# Mutations in a minibinder against a Roseobacteraceae protease production enhancer protein

Target, the protease production enhancer protein: MLNLVKSPDADSLIRVAIIDDHLLFLQGISYVFDNCPLNLNVEKFTQATDFLQAVDQGSTYDVVITDLAMKQINGIALIGALRARSIGVQVIVLSASEDAMTRTNAEMIGAFCFVHKSDEEQVLLEAIQAAVQAGPLAGRSIQNGARRTMFAHDGTDTVVRPQLGPQQRRILSMMADGGTNKDIVKALSISENTVKTHAKIIYRELSVGSRAAAVQRARELALF

Starting binder, 63 residues in three helices: SEADELISRVGLLADHVQGSDKSKFPVPPRMIANLMEVIINLAEQGQVETAEVIYEALKKDVQ

Structure prediction before any mutation:
């Protein structure tokens, strides 16, 4: 079988990894995969560490499906670990529930989409097909790997602006309004250490060395 | 706290990455920044063990 990352045709084998620490769920979903029109090779993992070890030993996949709520390494950690390895495979999050902060975090590190476990099986199969058609982030979208919940982007990435995450944008806006670190601590209910750490990242992203320069740069770029 | 210690380590990692030639890292600069913010967010949310997994993977990549 070809393990190359490329767009499937009707006869191409799709290599799928699915990670969920609930063995009975993995057994049930295997039945769905075995009886679907897609040509799937599915590797099942009850431990995210076993999956990451397989990846470190050279295993490749066309799509990864992960549960969020796993005890030791949850789905967010799994996505992050893949991206930190410079692996841009599309990841579908299969979850029973998630809060907005969890969804935002997954989107920031390139989750392809979310599928609820109570959704009809066809929803997951369509997501698999779309993820494979989009191809891996590393080919063209690692630079823009923060595109959330969207399938393949349309290639308008030649005009690149500094990208700050939602919390960093809130912090920068408060800095521009004259807020002190203590004001930001109070307003956002985060520690001063957290504010300072975000500021370091903000300054790096804006290529500046000071708060005043960061505010000026952000106004020049219309970031708020 | 464990969260504060991890966030401080992210700050040191950000300093290290700032002083480095970006061509040395296979992970793009924007993904590095996004990973750092996600680590901080998870630590603030009390998910320090989850954040540690990502932090250790990123630290290894950007050494």
């Amino acid at each position: 079988m070809l393990n190359l990352v490329k767009s499937p045709d009707a006869d191409s084998l799709i290599r799928v990894a699915i990670i969920d620490d609930h063995l009975l769920f993995l057994q049930g979903i295997s039945y769905v995969f075995d009886n679907c029109p897609l040509n799937l090779n599915v590797e099942k993992f009850t431990q995210a560490t076993d999956f990451l070890q397989a990846v470190d030993q050279g295993s490749t996949y066309d799509v990864v499906i992960t549960d969020l709520a796993m005890k030791q390494i949850n789905g967010i950690a799994l996505i992050g670990a893949l991206r930190a390895r410079s692996i841009g495979v599309q990841v579908i999050v299969l979850s029973a529930s998630e809060d907005a902060m969890t969804r935002t975090n997954a989107e920031m590190i390139g989750a392809f989409c979310f599928v609820h476990k109570s959704d009809e099986e066809q929803v997951l199969l369509e997501a698999i097909q779309a993820a494979v058609q989009a191809g891996p982030l590393a080919g063209r979208s690692i630079q823009n790997g923060a595109r959330r919940t969207m399938f393949a982007h349309d290639g308008t990435d030649t005009v690149v602006r500094p990208q700050l995450g939602p919390q960093q944008r809130r912090i920068l806006s408060m800095m521009a309004d004259g807020g002190t670190n203590k004001d930001i601590v109070k307003a956002l209910s985060i520690s001063e250490n957290t504010v300072k750490t975000h500021a370091k990242i903000i300054y790096r992203e804006l290529s500046v060395g000071s708060r005043a320069a960061a505010v000026q740069r952000a106004r020049e770029l219309a970031l708020f | 706290s464990e969260a504060d210690e991890l966030i401080s380590r992210v700050g040191l990692l950000a300093d290290h990455v700032q002083g480095s030639d970006k061509s040395k890292f296979p992970v793009p600069p924007r993904m590095i920044a996004n990973l750092m913010e996600v680590i901080i967010n998870l630590a603030e949310q009390g998910q320090v063990e989850t954040a540690e997994v990502i932090y250790e993977a990123l630290k290894k990549d950007v050494q």

The site is largely helical. The target's Ile76, Ala77, Gly80, Ala84, Met108 and Ile109 form a nonpolar surface that receives binder helices 2 and 3. A more polar stretch, from target Asn193 to Arg204, meets helix 1 and part of helix 2.

All structures and binding outcomes here are computed predictions, not measurements. Each mutant is made from the best design so far and compared with it.

## Gln45→Lys

The Gln45→Lys mutant ranks far worse than the starting design. Gln45, on helix 2, only grazes target Met101 and Asn105, and the mutant has no reliable pose. Lysine's charge or length may be responsible, but the contacts cannot show this.

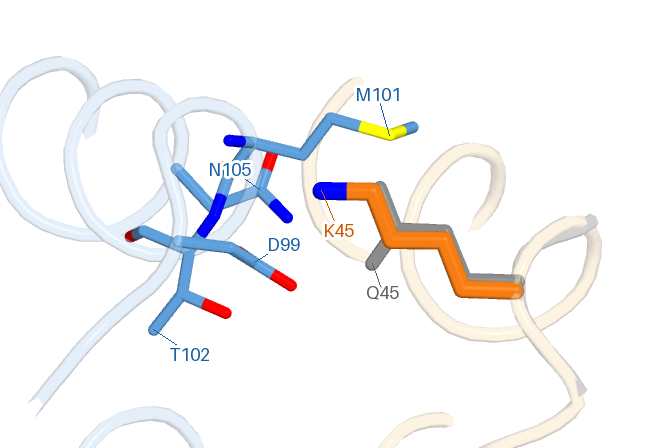
Gln45→Lys laid onto the earlier pose near target Met101 and Asn105, with the old side chain gray, the new one orange and target residues blue. Throughout, dashed lines are the polar contacts of just the one model drawn; some don't hold up in repeat predictions, and the text doesn't count them.

## Gln18→Tyr and Arg30→Gln

Together, Gln18→Tyr and Arg30→Gln are expected to enhance affinity greatly, and both are carried forward. On helix 1, Gln18 rests against target Arg204. Tyrosine keeps that contact and also packs against and hydrogen-bonds to target Glu205, while binder Ala14 gains contact with target Ile201. Position 30, on helix 2, touches target Gln163 before and after. A ring tipped with a hydroxyl plausibly suits the arginine and glutamate pair, but neither mutation can be credited alone.

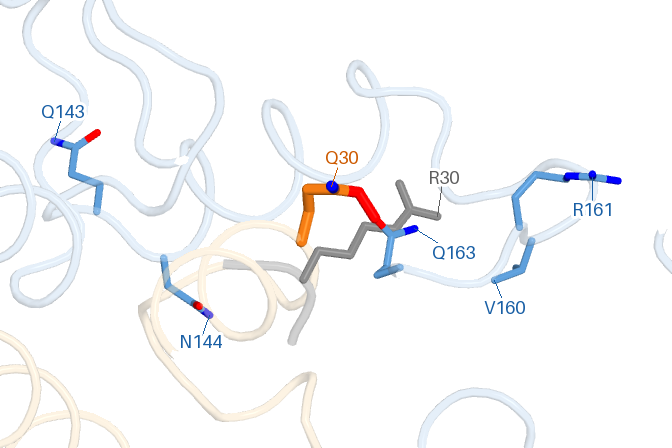
Arg30→Gln with target Gln143, Arg161 and Gln163.

## Asp61→His

Asp61→His gives a much poorer predicted binder. Asp61, on helix 3, touches target Ala84 and hydrogen-bonds to the backbone of Arg85. Histidine merely brushes target Met108 in a shifted pose, suggesting that the aspartate helps locate this end of the helix.

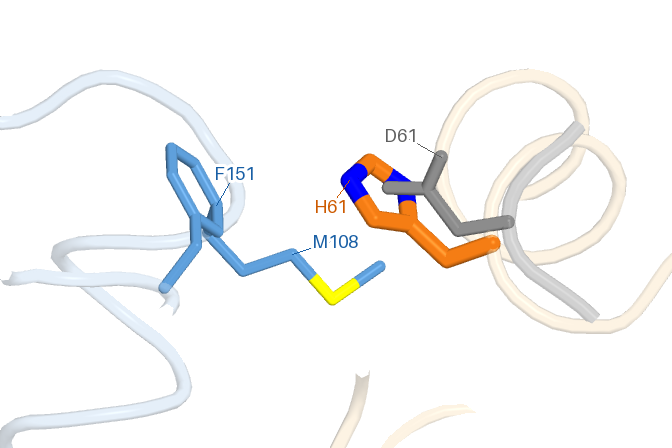
Asp61→His near target Met108 and Phe151, with the earlier binder laid onto the mutant's pose.

## Val38→Met

With Val38→Met, the modelled interaction gets much weaker. Valine sits midway along helix 2, against target Asn105, Met108 and Ile109. The binder shifts, leaving methionine only a glancing contact with target Ile76. The longer side chain probably does not fit, despite being nonpolar.

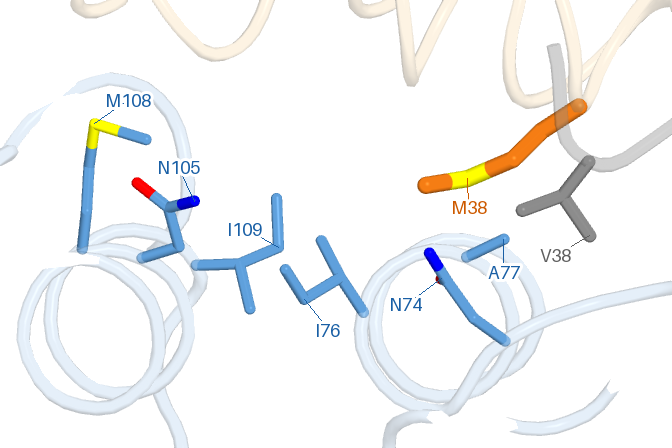
Val38→Met with target Ile76, Asn105, Met108 and Ile109.

## Ser8→Asn

Ser8→Asn, on helix 1, ranks worse. Both side chains hydrogen-bond to target Asn193, so the local contacts do not explain the decline. Elsewhere, binder Glu37 loses its packing against target Gln168, and binder Pro28 meets target Ile142.

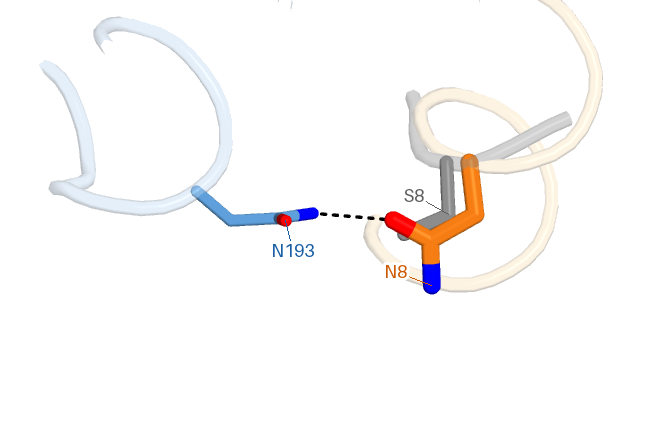
Ser8→Asn beside target Asn193.

## Leu35→Val

Leu35→Val is expected to reduce affinity sharply. From helix 2, leucine spans target Gly80, Arg83, Ala84 and Ile109, whereas valine scarcely reaches Arg83 and Ile109. The target's small glycine and alanine likely leave a hollow that valine is too short to fill.

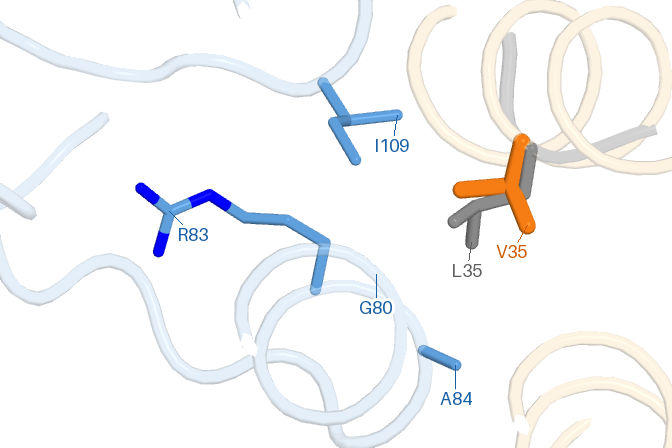
Leu35→Val with target Gly80, Arg83, Ala84 and Ile109.

## Asp4→Tyr and Asp15→Gly

Combining Asp4→Tyr and Asp15→Gly on helix 1 yields a far poorer predicted binder. Asp4 uses its backbone to hydrogen-bond to target Asn193, and Asp15 forms salt bridges with target Lys200 and Arg204. The mutant cannot be placed with confidence. Lost charge pairing and a helix loosened by glycine are plausible causes, although the tyrosine may also contribute.

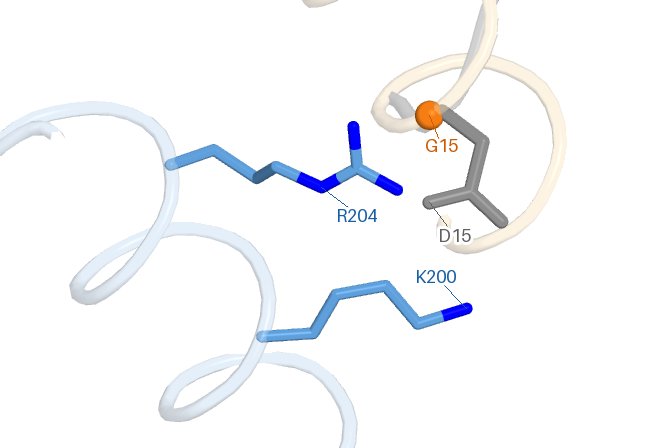
Asp15→Gly laid onto the earlier pose beside target Lys200 and Arg204.

## Ser23→Asp

Ser23→Asp leaves the ranking essentially unchanged and is not kept. Neither residue makes lasting contact with the target from this loop position, which may explain why the added charge matters little.

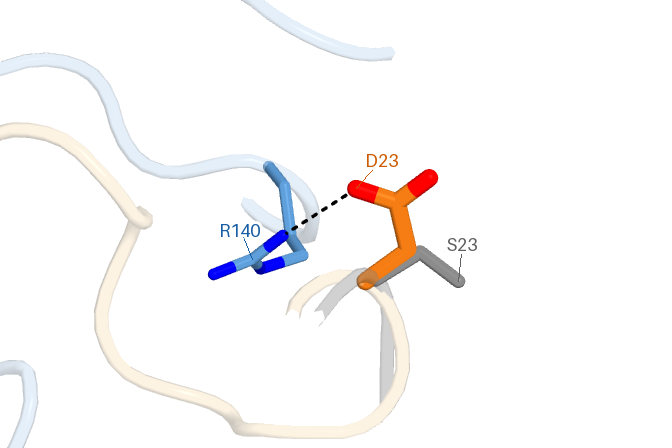
Ser23→Asp with target Arg140.

## Val38→His

The modelled interaction gets weaker with Val38→His. The pose changes, and histidine lies against target Tyr31, away from valine's partners Asn105, Met108 and Ile109. As with methionine, the original space appears too tight for a larger residue.

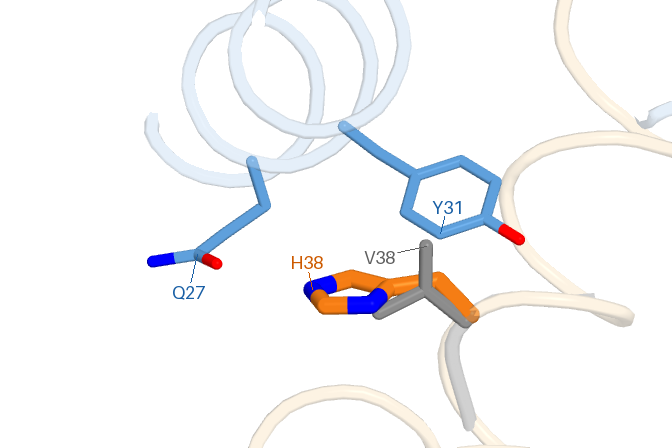
Val38→His near target Gln27 and Tyr31, with the earlier binder laid onto the mutant's pose.

## Ile40→Asn

Ile40→Asn, on helix 2, is a poorer predicted binder. Both residues touch target His198, but helix 1 loses contacts, including that of Ala14 with target Ile201 and the salt bridge from Asp15 to target Arg204. The nonpolar isoleucine may help seat the neighbouring helix.

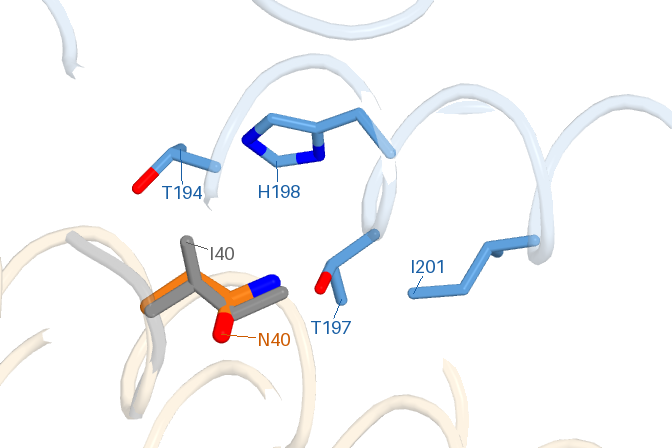
Ile40→Asn with target Thr194, Thr197, His198 and Ile201.

## Val53→Ile

Val53→Ile ranks about the same, so valine stays. Either side chain on helix 3 covers target Ile73 and Ala77, and the extra carbon finds no new partner.

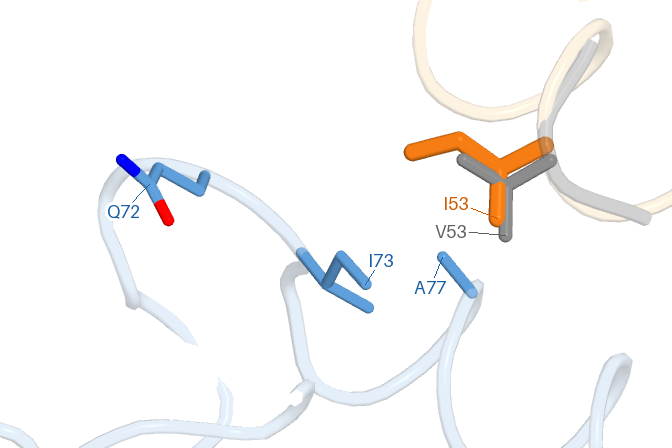
Val53→Ile with target Gln72, Ile73 and Ala77.

## Gln45→Ser

Gln45→Ser is expected to leave affinity about unchanged and is not adopted. In the best design so far, Gln45 leans on target Met101, while serine has no consistent partner. That contact seems dispensable, so the earlier lysine result more likely reflects what lysine introduces than the loss of glutamine.

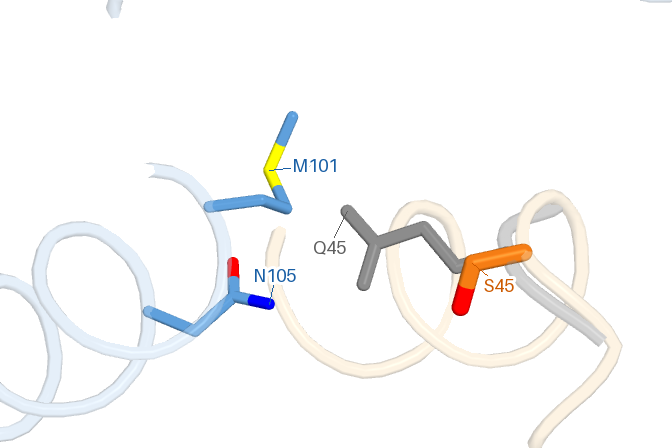
Gln45→Ser with target Met101 and Asn105.

## Leu35→Trp

Leu35→Trp makes the modelled interaction far weaker. Of leucine's contacts with target Gly80, Arg83, Ala84 and Ile109, tryptophan retains only the last. Binder Val27 and Ile54 also lose contact with target Ala84 and Gly80, respectively. The bulky ring may hold the surfaces apart, which together with the valine result points to a narrow size preference.

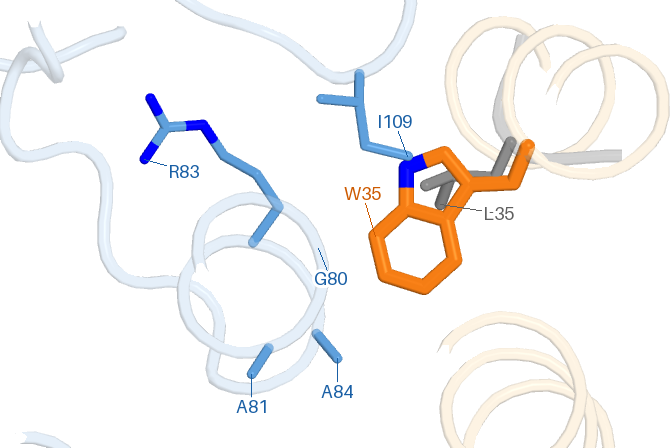
Leu35→Trp with target Gly80, Arg83, Ala84 and Ile109.

## Tyr18→Glu

The Tyr18→Glu mutant ranks far worse. Tyrosine's contacts with target Arg204 and Glu205 disappear, and in a shifted pose glutamate hydrogen-bonds to target Ser191 and Thr194. Binder Ile7 leaves target Asn193 and Thr197, while binder Asp4 pairs with target Arg204 but approaches the like-charged Glu205. The new bonds apparently do not compensate for displacing helix 1.

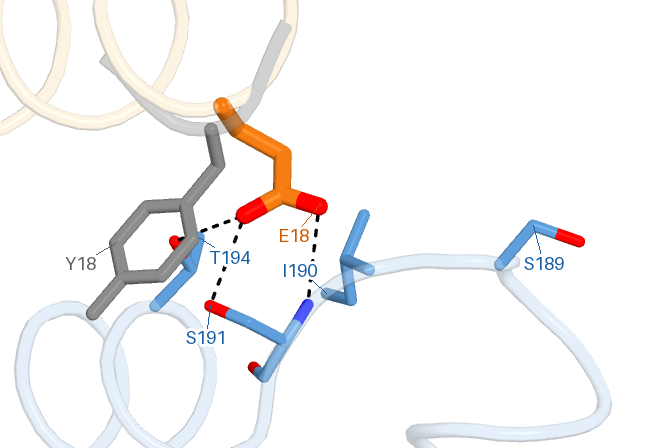
Tyr18→Glu near target Ile190, Ser191 and Thr194, with the earlier binder laid onto the mutant's pose.

## Phe25→Asp and Asn41→Asp

Pairing Phe25→Asp with Asn41→Asp is expected to reduce affinity. Loop position 25 has no stable target contact in either form. On helix 2, Asn41 hydrogen-bonds to target Asn105, whereas aspartate only skims Met101, Asn105 and His198. Losing the amide as a hydrogen-bond donor may matter, though an effect of the loop mutation cannot be excluded.

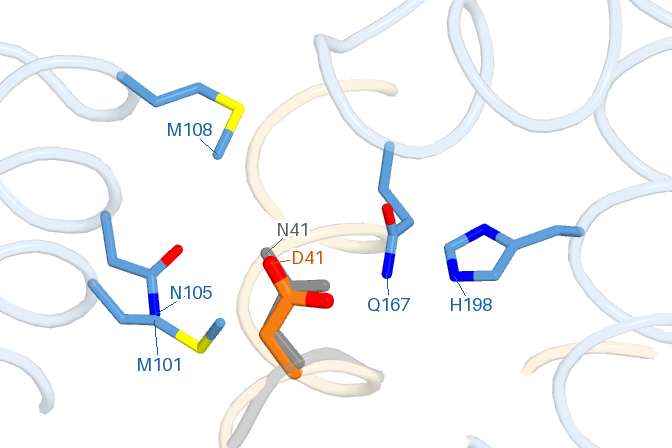
Asn41→Asp with target Met101, Asn105 and His198.

## Lys24→Gln and Val53→Asn

The mutant carrying Lys24→Gln and Val53→Asn is a poorer predicted binder. Neither residue at loop position 24 engages the target steadily. At position 53, valine's packing against target Ile73 and Ala77 fades to marginal contact, and binder Leu35 also loses target Ala84. A polar amide probably suits this patch less than valine or isoleucine, but its effect is not isolated.

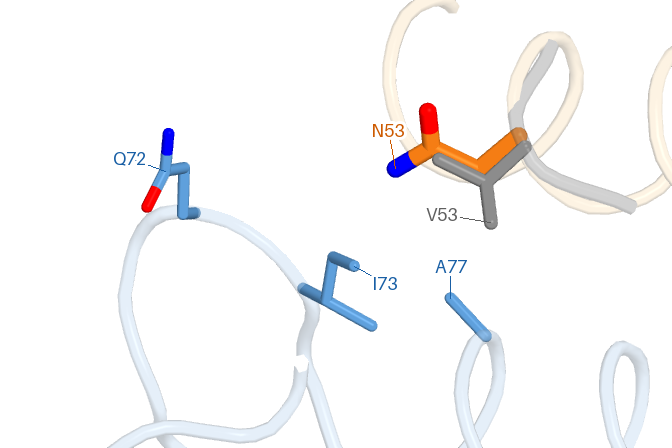
Val53→Asn with target Gln72, Ile73 and Ala77.

## Thr50→Ser

With Thr50→Ser, the modelled interaction gets stronger, and the mutation is carried forward. Threonine, on helix 3, hydrogen-bonds to target Asn74 and packs against Asn74 and Ala77. Serine gives up the packing but keeps the bond and adds one to the Asn74 backbone. Removing the methyl group may let the hydroxyl settle closer to this target loop, even as binder Val53 loses contact with target Ala77.

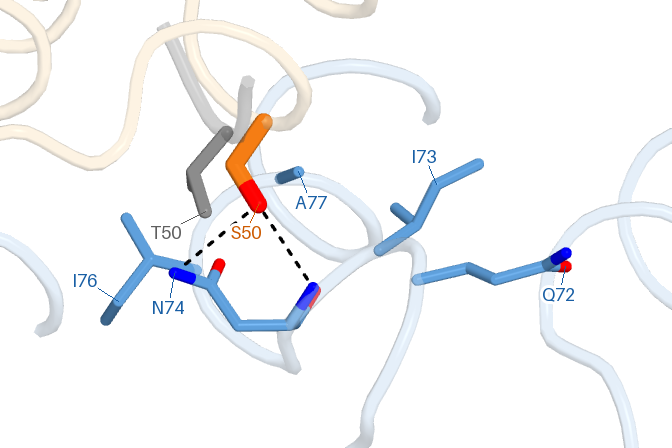
Thr50→Ser with target Ile73, Asn74 and Ala77.

## Gln30→Ser and Val38→Ser

Gln30→Ser with Val38→Ser ranks far worse. The binder moves, and position 30 goes from packing against target Gln163 to grazing it and Asn105. Position 38 trades target Asn105, Met108 and Ile109 for a faint contact with Asn74. The result fits a need for valine's nonpolar shape, although either mutation could contribute.

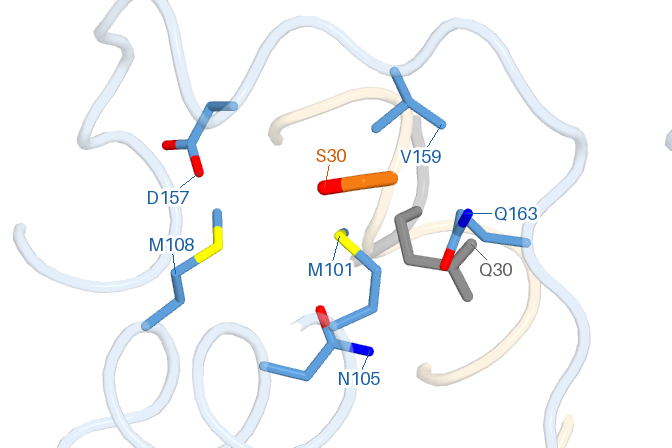
Gln30→Ser near target Asn105 and Gln163, with the earlier binder laid onto the mutant's pose.

## Gln18→Tyr, Arg30→Gln and Thr50→Ser combined

The best design overall carries these three mutations. It ranks far better than the start, and its interface is predicted with confidence.

Final sequence: SEADELISRVGLLADHVYGSDKSKFPVPPQMIANLMEVIINLAEQGQVESAEVIYEALKKDVQ

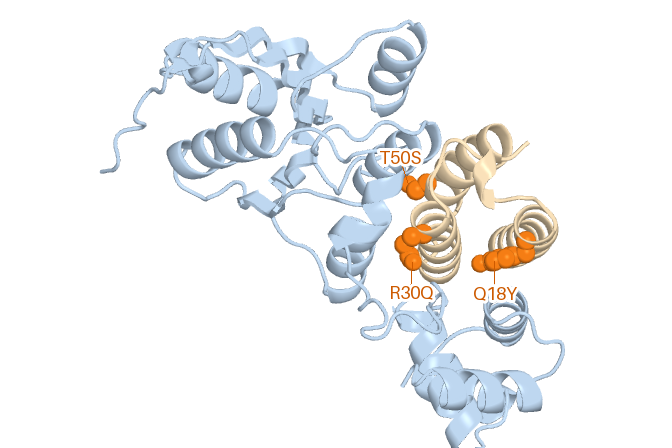
The final complex, with the target pale blue, the binder pale orange and the side chains of Tyr18, Gln30 and Ser50 as orange spheres.

## What the target wants from a binder

The predictions favor closely sized nonpolar side chains on binder helix 2: leucine at 35, over target Gly80 and Ala84, and valine at 38, against target Met108 and Ile109. Isoleucine is preferred to asparagine at 40, and either valine or isoleucine serves at 53 on helix 3.

Around this core, they favor matched polar partners. Binder Asp15 pairs with target Lys200 and Arg204, and binder Tyr18, introduced alongside Gln30, lies against target Arg204 and Glu205. Small hydroxyl side chains at binder positions 8 and 50 suit target Asn193 and Asn74, respectively. Retaining binder Asp61 is also favored, as is, less certainly, the neutral amide of Asn41.

The changes to avoid in the binder are shrinking or enlarging Leu35, placing larger residues at 38, and introducing glutamate at 18 or lysine at 45. Paired mutations also caution against removing the acid at 15 or making 38 or 53 polar. Across the series, every mutant that shifts the binder's pose is a poorer predicted binder, even when it forms new hydrogen bonds.